Nanobody replacements against a gammaproteobacterial helix-turn-helix domain-containing protein

Target sequence: MKKTLRYNYRLKPTAQQEAKLIEFGSYARGLWNFLLSENKRQYEVDKTFIFYNEMASKIKEIKKLPEFAWVKAFDSGASQQVARDLDTALKKGTSKTSHQHFPKFKISYRVKKQHNDSYRSVNNNNCIRIEKGAITLPKVGAVPIVLHRCLVSKIKTATF

Starting nanobody sequence: QVQLVETGGGLVQPGGSLRLSCTASGFTFDYYAMHWVRQAPGKGLEWLSGIMPYTEDTFYADSVKGRFTISRDNAKNTLYLQMNSLQPDDTAVYFCAKEQRPYIPDGNYYWGQGTQVTVSS

A model of the two together, with the target as the first chain:
């Protein structure tokens, strides 16, 4: 049986790094909403849904469009994770036995907040590392952390 | 160049109704969430309502929920706000607003010129 351990650390980002982490949270929300919108559009046309492989393809396609330049700036591992998370939510929300609701759009307006934004990055090819009291994150850089225990295990994912 | 032109404002008595329109050009209207925002005299901006592209799911501030209805006609590149049961504190300039980036409502809007709505006896 494979066992996953979770650790919480306090980050000490610079103002620029904090802004980037906040932006990446909003980018995760934006991709979720985009992929959900594409799913609803597909369903209206032919009563089928879009799942992970096709979602990943649509993300690749929109990265090329100037209007979606923010997708290109996002952490690519995090983009894939959004697609995986929505894929799971769609399968549960359309299952006859799960009683889960169909996934909803995520909104976060300045005057109306329903969710705190977050995103999850995946440690592909050692792109996430803890070294010298900092965690290195794709497209964010080395963010100082408060270490309250000594850990040297490989990181699989990081959620912010 | 993005252009948003609001029309349909005016003077109305308390309890009355108005329908605002916003005609859009210079971008692919269908891709963007659209919003209505107002600014009362001497006050800051207040977000009122938003509508998602394509699916047209709608969202409302508590202050207008049940009284205002947002809608869009993508074939006409037009956004609407039906305002019912208007009260004097609804007096404001009403702006049509476009998200700067598709699907990210981060408060960086393109704005129209606004249309004045005045509710008084």
């Amino acid at each position: 049986m494979k066992k996953t351990l979770r650790y919480n650390y306090r980050l000490k980002p610079t103002a620029q790094q904090e802004a980037k982490l906040i932006e990446f949270g909003s980018y995760a929300r934006g991709l979720w909403n985009f992929l959900l919108s594409e799913n609803k559009r597909q369903y209206e046309v032919d009563k089928t849904f879009i799942f992970y492989n096709e979602m990943a393809s649509k993300i690749k396609e929109i990265k090329k469009l100037p209007e979606f330049a923010w997708v290109k700036a996002f952490d690519s591992g995090a983009s894939q994770q959004v697609a995986r998370d929505l894929d799971t939510a769609l399968k549960k929300g359309t299952s006859k036995t799960s009683h889960q609701h169909f996934p909803k759009f995520k909104i976060s307006y300045r005057v109306k907040k329903q969710h705190n934004d977050s995103y999850r990055s995946v440690n592909n090819n050692n792109c996430i590392r803890i070294e010298k009291g900092a965690i290195t994150l794709p497209k964010v850089g080395a963010v100082p952390i408060v270490l309250h225990r000594c850990l040297v295990s490989k990181i699989k994912t990081a959620t912010f | 160049q993005v252009q948003l032109v609001e029309t349909g404002g005016g003077l109305v008595q308390p309890g009355g109704s108005l329908r605002l329109s916003c005609t859009a050009s210079g971008f692919t209207f269908d891709y963007y969430a659209m919003h209505w925002v107002r600014q009362a005299p001497g006050k800051g901006l207040e977000w009122l309502s938003g509508i998602m592209p394509y699916t047209e799911d709608t969202f409302y501030a508590d202050s207008v929920k049940g009284r205002f209805t947002i809608s869009r006609d993508n074939a006409k590149n037009t956004l609407y706000l039906q305002m019912n049961s208007l009260q004097p504190d609804d007096t404001a300039v009403y702006f049509c607003a476009k998200e700067q980036r598709p699907y990210i409502p981060d408060g960086n809007y393109y704005w129209g010129q606004g249309t004045q709505v005045t509710v008084s006896s």

The site comprises target helical residues from E23 to R41, a patch formed by E67, F68 and W70, and a loop from F105 to S108. Numbering is sequential along each chain and follows no antibody scheme. All structures here are computed rather than measured, so every effect on binding is a prediction. Each mutant is compared with the parent sequence, meaning the best design so far.

1. Binder Y103, in CDR3, lies against target G30, N33, F34, S37 and F68 and hydrogen-bonds to S37. Could Y103V give the binder a tighter hold? No, a looser hold is predicted. The mutant cannot be placed reliably, but valine is probably too short to span the surface the ring covers.

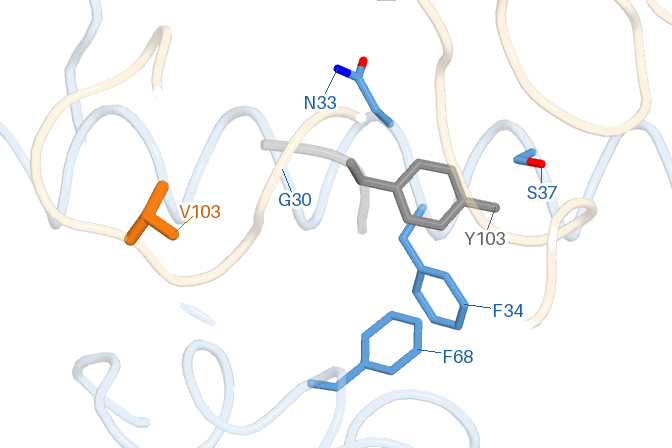
Y103V is overlaid on the parent pose, with the old side chain gray, the new one orange, and target G30, N33, F34, S37 and F68 blue. Throughout, dashed lines are the polar contacts of just the one model drawn; only those that persist from model to model count as bonds in the text.

2. How does Y103I, which replaces the same ring between target F34, F68 and their neighbors, look for binding? Poor; predicted binding deteriorates. Again the pose is uncertain, though the result suggests that hydrophobicity alone cannot substitute for tyrosine's size and shape.

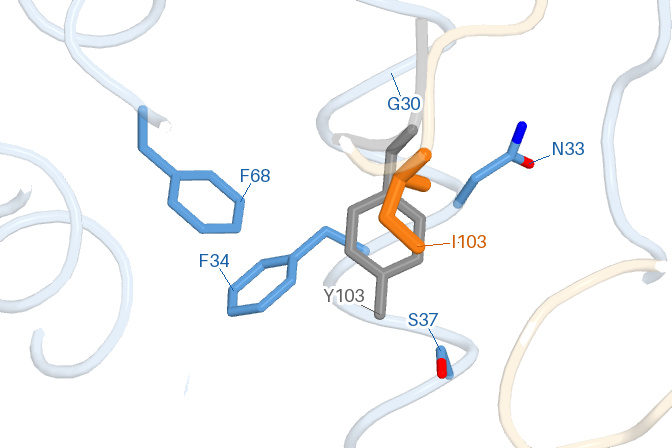
Y103I is shown with target G30, N33, F34, S37 and F68.

3. Binder Y31, in CDR1, rests on target E67. Would the Y31L mutant bind less well than the parent sequence? No, it is predicted to bind better, and Y31L is carried forward. Leucine meets target F68, plausibly a good nonpolar partner. Binder M52 gains contact with target N33, and Y103 a backbone hydrogen bond to it, although binder Y32 loses its bond to target E67 and W47 leaves target Y109.

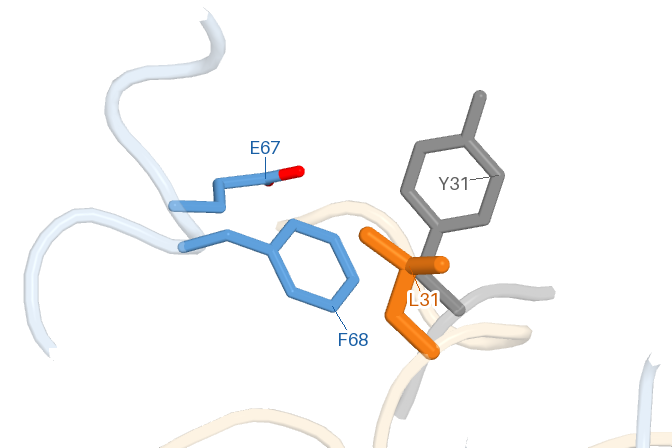
Y31L is shown beside target E67 and F68.

4. Binder L31 touches target F68, while F59 in CDR2 and P105 in CDR3 touch target I107; the P105 backbone also hydrogen-bonds to target R29. What is the expected outcome of L31P, F59I and P105R? Binding is likely to be greatly impaired. No dependable pose emerges. Proline might distort CDR1, or arginine repel target R29, but neither is tested alone.

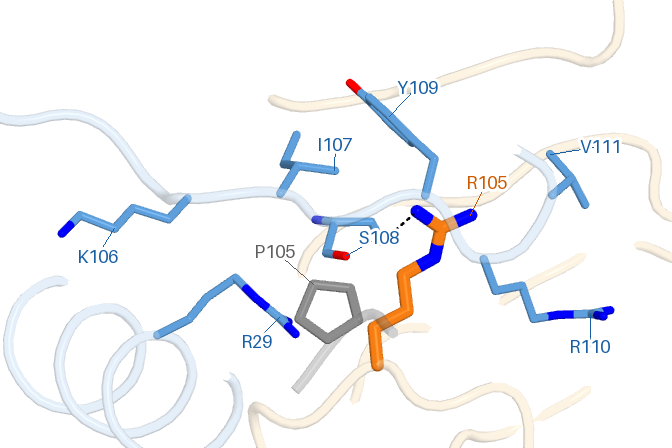
P105R is shown with target R29 and K106 through V111.

5. In CDR2, binder Y54 lies on target R41, and D57 touches target F105 and forms a salt bridge with K40. Binder Y109 grazes target V111. What do Y54Q, D57T and Y109K mean for target engagement? Probably weaker engagement. Q54 and T57 keep the packing, but the bridge disappears and K109 finds no lasting partner. Losing a charge pair may contribute, as may the loss of binder Y103's bond to target N33.

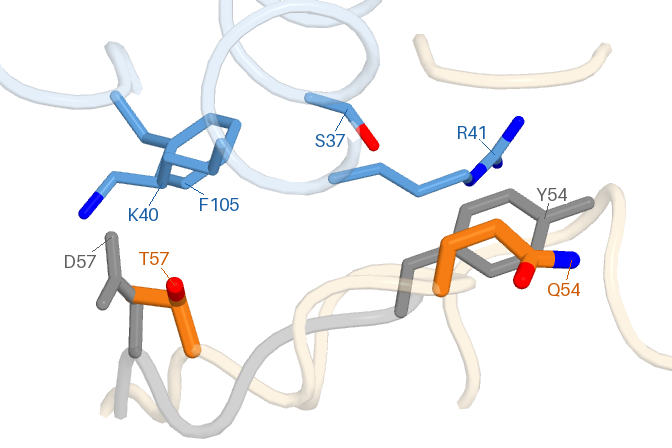
Y54Q and D57T are shown with target S37, K40, R41 and F105.

6. Binder M52 contacts target N33 and F105, D57 contacts target K40 and F105, and I104 in CDR3 contacts target S26, Y27 and W70. What happens with M52E, D57P and I104T? Predicted binding gets weaker. The pose shifts, with E52 forming a salt bridge to target R110, P57 losing the one to K40, and T104 retaining only Y27 and W70. The new bridge apparently cannot offset the combined losses.

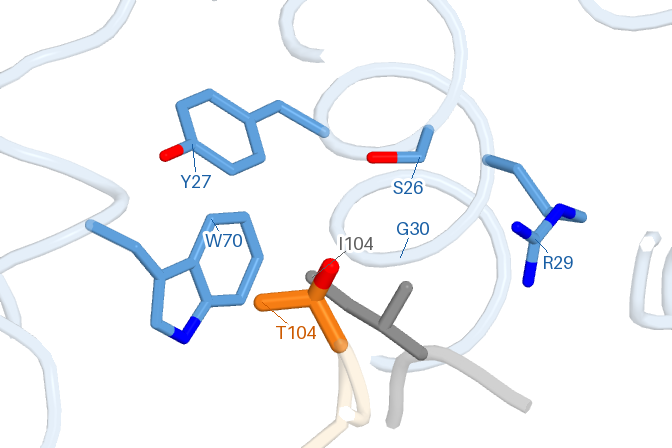
I104T is shown among target S26, Y27, R29, G30 and W70.

7. Binder Y103, I104 and P105 together cover target residues including Y27, F34, F68, W70 and I107. Could Y103Q, I104Y and P105E tighten the hold? No, the modeled hold is far looser. There is no trustworthy pose to inspect, but changing size or polarity at three adjacent positions probably spoils the fit of CDR3.

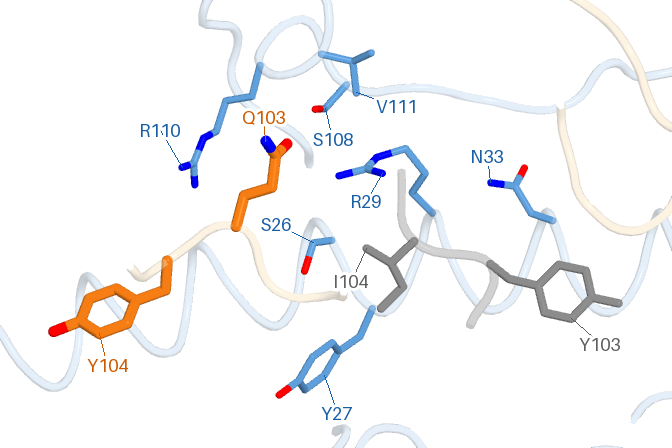
Y103Q and I104Y are overlaid on the parent pose near target S26, Y27, R29 and N33.

8. Binder D57 pairs with target K40, I104 sits against target S26, Y27 and W70, and D106 skims target R29, S108, R110 and V111. How do D57I, I104W and D106Q look for binding? Very poor; predicted binding falls sharply. The placement is unresolved. Tryptophan may be too bulky, and removing two acids near basic target residues may add to the cost.

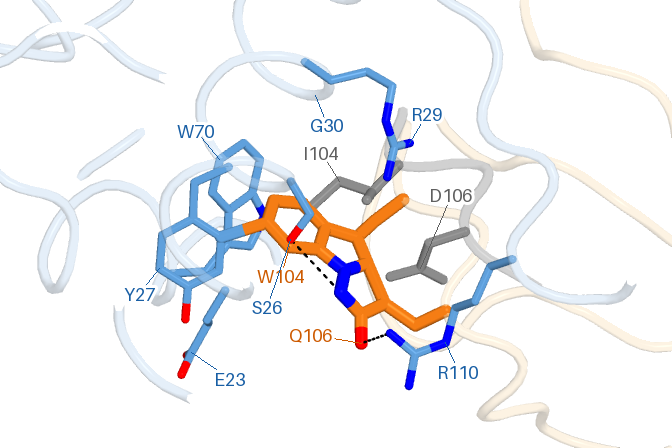
I104W and D106Q are shown with target S26, Y27, R29, W70 and R110.

9. Binder D57 still bridges to target K40 and touches F105. Would the D57Y mutant bind less well than the parent sequence? Yes, less well in the model. Tyrosine keeps the F105 contact but cannot form the salt bridge, a likely cost. Binder L31 also moves from target F68 to E67, and Y103 loses its bond to target N33.

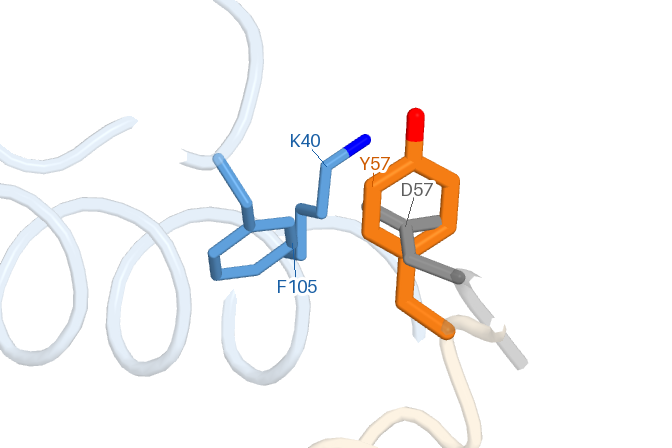
D57Y is shown beside target K40 and F105.

10. Binder Y54 rests on target R41 and T55 on target F105, while E99 in CDR3 brushes target V111. What outcome is expected from Y54R, T55G and E99D? Binding is likely improved, and all three are carried forward. R54 hydrogen-bonds to the backbone and side chain of target S37 and forms a salt bridge with E38, despite the nearby positive R41. G55 and D99 make no persistent contact, but binder E56 now reaches target S37 and F105. These new bonds may explain the gain, though no replacement is isolated.

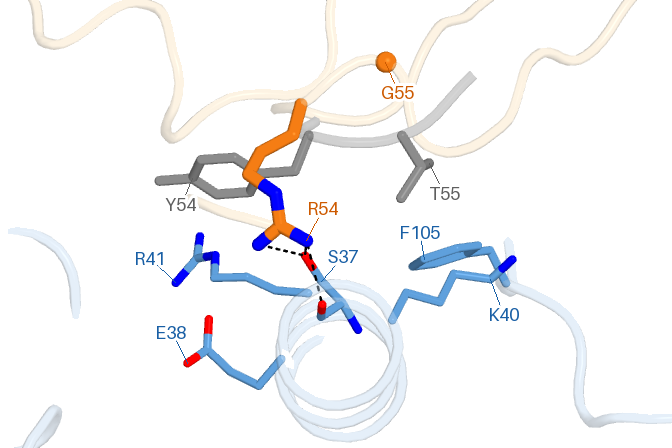
Y54R and T55G are shown with target S37, E38, K40, R41 and F105.

11. Binder L31 touches target E67 and F68, E56 bonds to target S37 and lies on F105, and D106 lightly meets target R29 and its surroundings. How do L31G, E56N and D106L affect engagement? It is probably much weaker. Without a reliable pose, the loss of leucine packing cannot be separated from the removal of two negative charges.

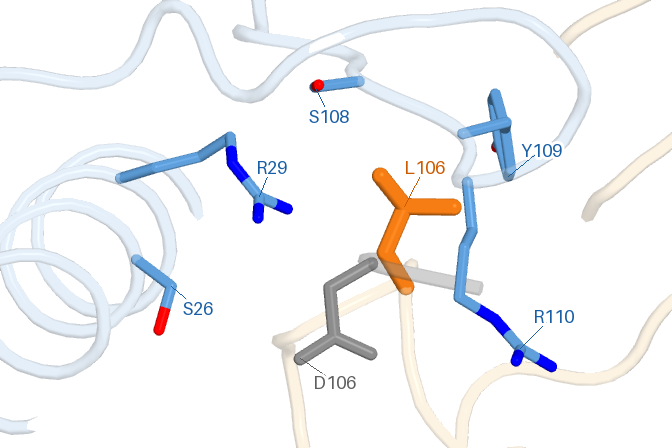
D106L is shown with target S26, R29, S108, Y109 and R110.

12. Binder F59 lies against target F105 and I107. What happens to binding with F59E? It is predicted to weaken. Glutamate touches target I107 and Y109 but leaves F105. Although binder M52 and D57 also reach I107, a charged group probably suits this nonpolar patch less well than a ring.

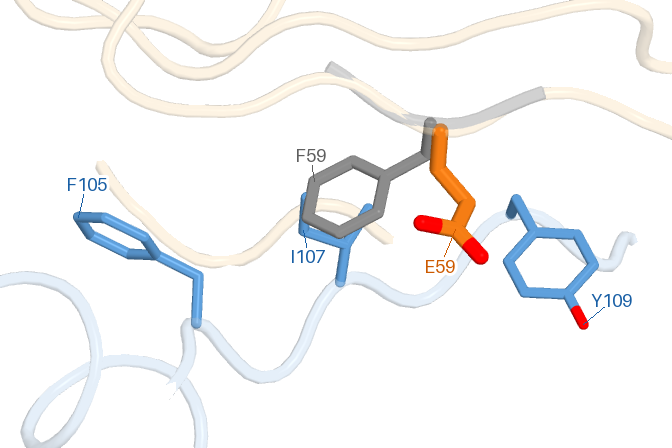
F59E is shown beside target F105, I107 and Y109.

13. Binder P105 touches target I107, and its backbone hydrogen-bonds to target R29 and S108. Could P105L give a tighter hold? Yes, a tighter hold is predicted, and P105L joins the parent sequence. Leucine keeps the I107 contact without those bonds, while the backbones of binder P102 and I104 gain bonds to target W70 and R29, respectively. Removing proline's constraint may let the loop settle better.

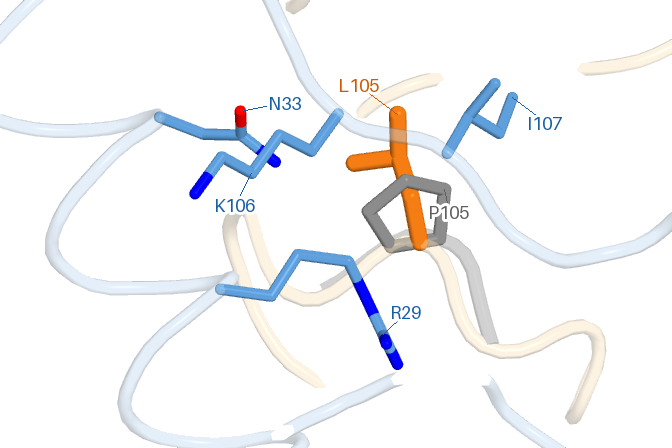
P105L is shown with target R29, N33, K106 and I107.

14. Binder Y103 still spans target G30, N33, F34, S37 and F68. How does Y103T look for binding? Poor; computed binding declines. Threonine hydrogen-bonds to the backbone of target G30 and keeps N33 and F34, but no longer reaches S37 or F68. As with valine and isoleucine, a small branched side chain seems unable to replace the ring.

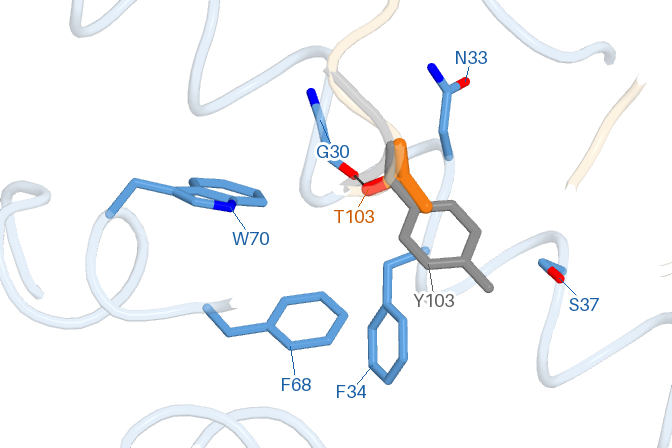
Y103T is shown among target G30, N33, F34, S37, F68 and W70.

15. Binder P102 sits on target E67 and F68, with a backbone hydrogen bond to target W70. Would the P102L mutant bind less well? Yes, weaker binding is predicted. Leucine retains all these contacts, so they do not explain the result. Binder L31 does lose target E67, perhaps reflecting a local rearrangement.

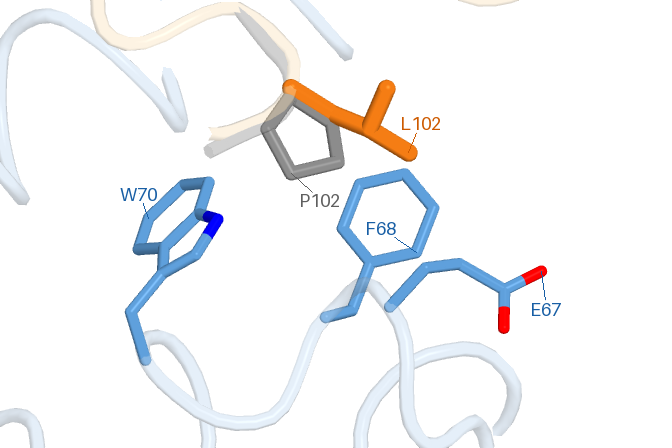
P102L is shown beside target E67, F68 and W70.

16. Binder P102 contacts target E67, F68 and W70, Y103 covers the target helix around F34, and L105 touches target I107. What is expected from P102R, Y103Q and L105G? Binding is likely to be severely impaired. No pose is convincing, but the result is consistent with the losses from single replacements at binder positions 102 and 103.

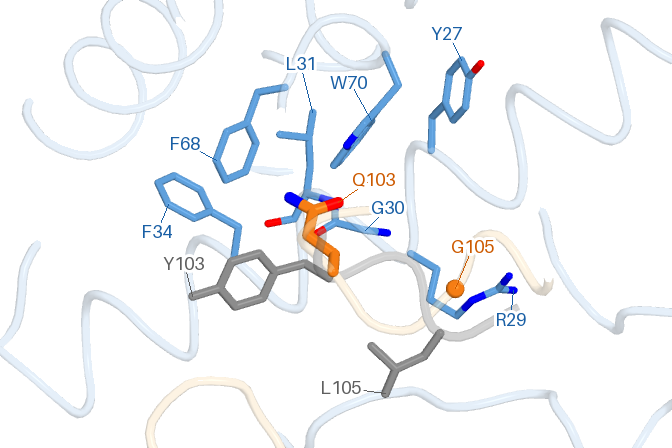
Y103Q and L105G are overlaid on the parent pose near target R29, G30, F34 and F68.

17. Binder E56 hydrogen-bonds to target S37 and touches F105. What is the consequence of E56H for engagement? Probably little change, and the parent sequence stays. Histidine lies on target R41 instead. Binder D57 regains a salt bridge to target K40 that the parent now lacks, while binder R101 loses its bond to target Y27, so gains and losses may cancel.

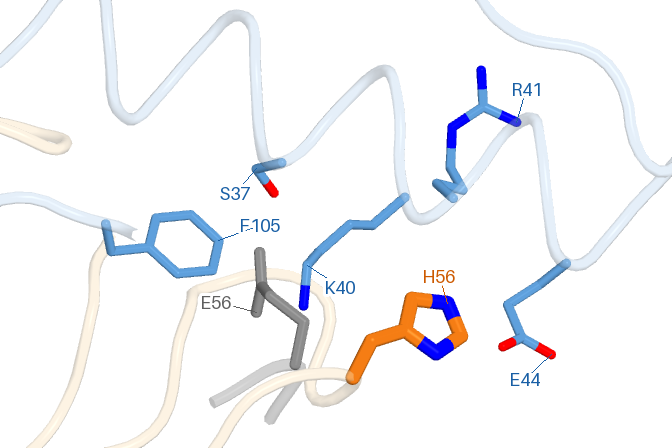
E56H is shown with target S37, K40, R41, E44 and F105.

18. Binder R54 bonds to target S37 and touches R41, R101 bonds to target Y27 and touches W70, and I104 fits against target S26, Y27 and W70. What happens with R54Y, R101F and I104L? Modeled binding gets weaker. Y54 bonds to R41 rather than S37, F101 keeps only W70, and L104 keeps only its backbone bond to target R29. Lost hydrogen bonds and lost packing could both contribute.

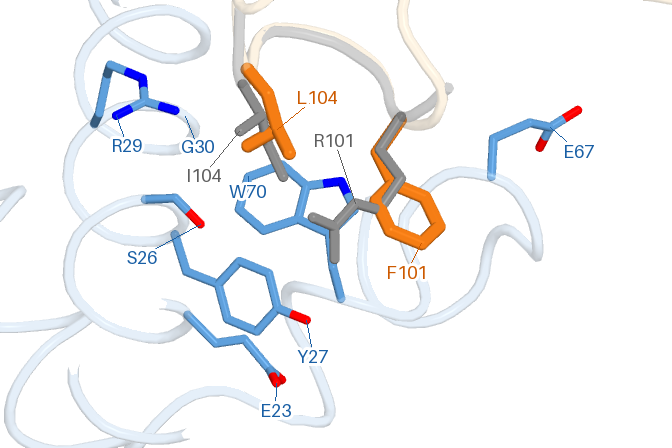
I104L and R101F are shown with target S26, Y27, R29, E67 and W70.

The best design carries Y31L, Y54R, T55G, E99D and P105L, and is predicted to bind far better than the starting nanobody, with a confidently modeled interface.

Final sequence: QVQLVETGGGLVQPGGSLRLSCTASGFTFDLYAMHWVRQAPGKGLEWLSGIMPRGEDTFYADSVKGRFTISRDNAKNTLYLQMNSLQPDDTAVYFCAKDQRPYILDGNYYWGQGTQVTVSS

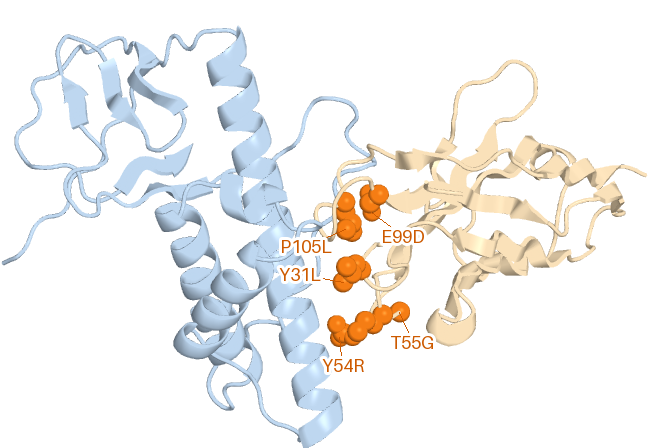
The final complex is shown with the target pale blue, the binder pale orange, and side chains that differ from the start as orange spheres.

The predictions favor an interface centered on CDR3. Binder position 103 prefers tyrosine's broad ring across target G30, N33, F34, S37 and F68. Proline does better than leucine at 102, whereas leucine does better than proline at 105, beside target I107. Binder R101 and I104 cover target Y27 and W70, although their replacements are tested only in combinations.

Around this center, the models favor leucine at binder position 31, near target E67 and F68, and phenylalanine at 59, against target F105 and I107. Binder R54, which hydrogen-bonds to target S37, is favored as a set with G55 and D99. Aspartate is preferred at 57, though its salt bridge to target K40 is absent from the final model, and position 56 accepts glutamate or histidine. The predictions argue against small branched residues at 103, an acid at 59, tyrosine at 57, and replacing several central CDR3 residues at once.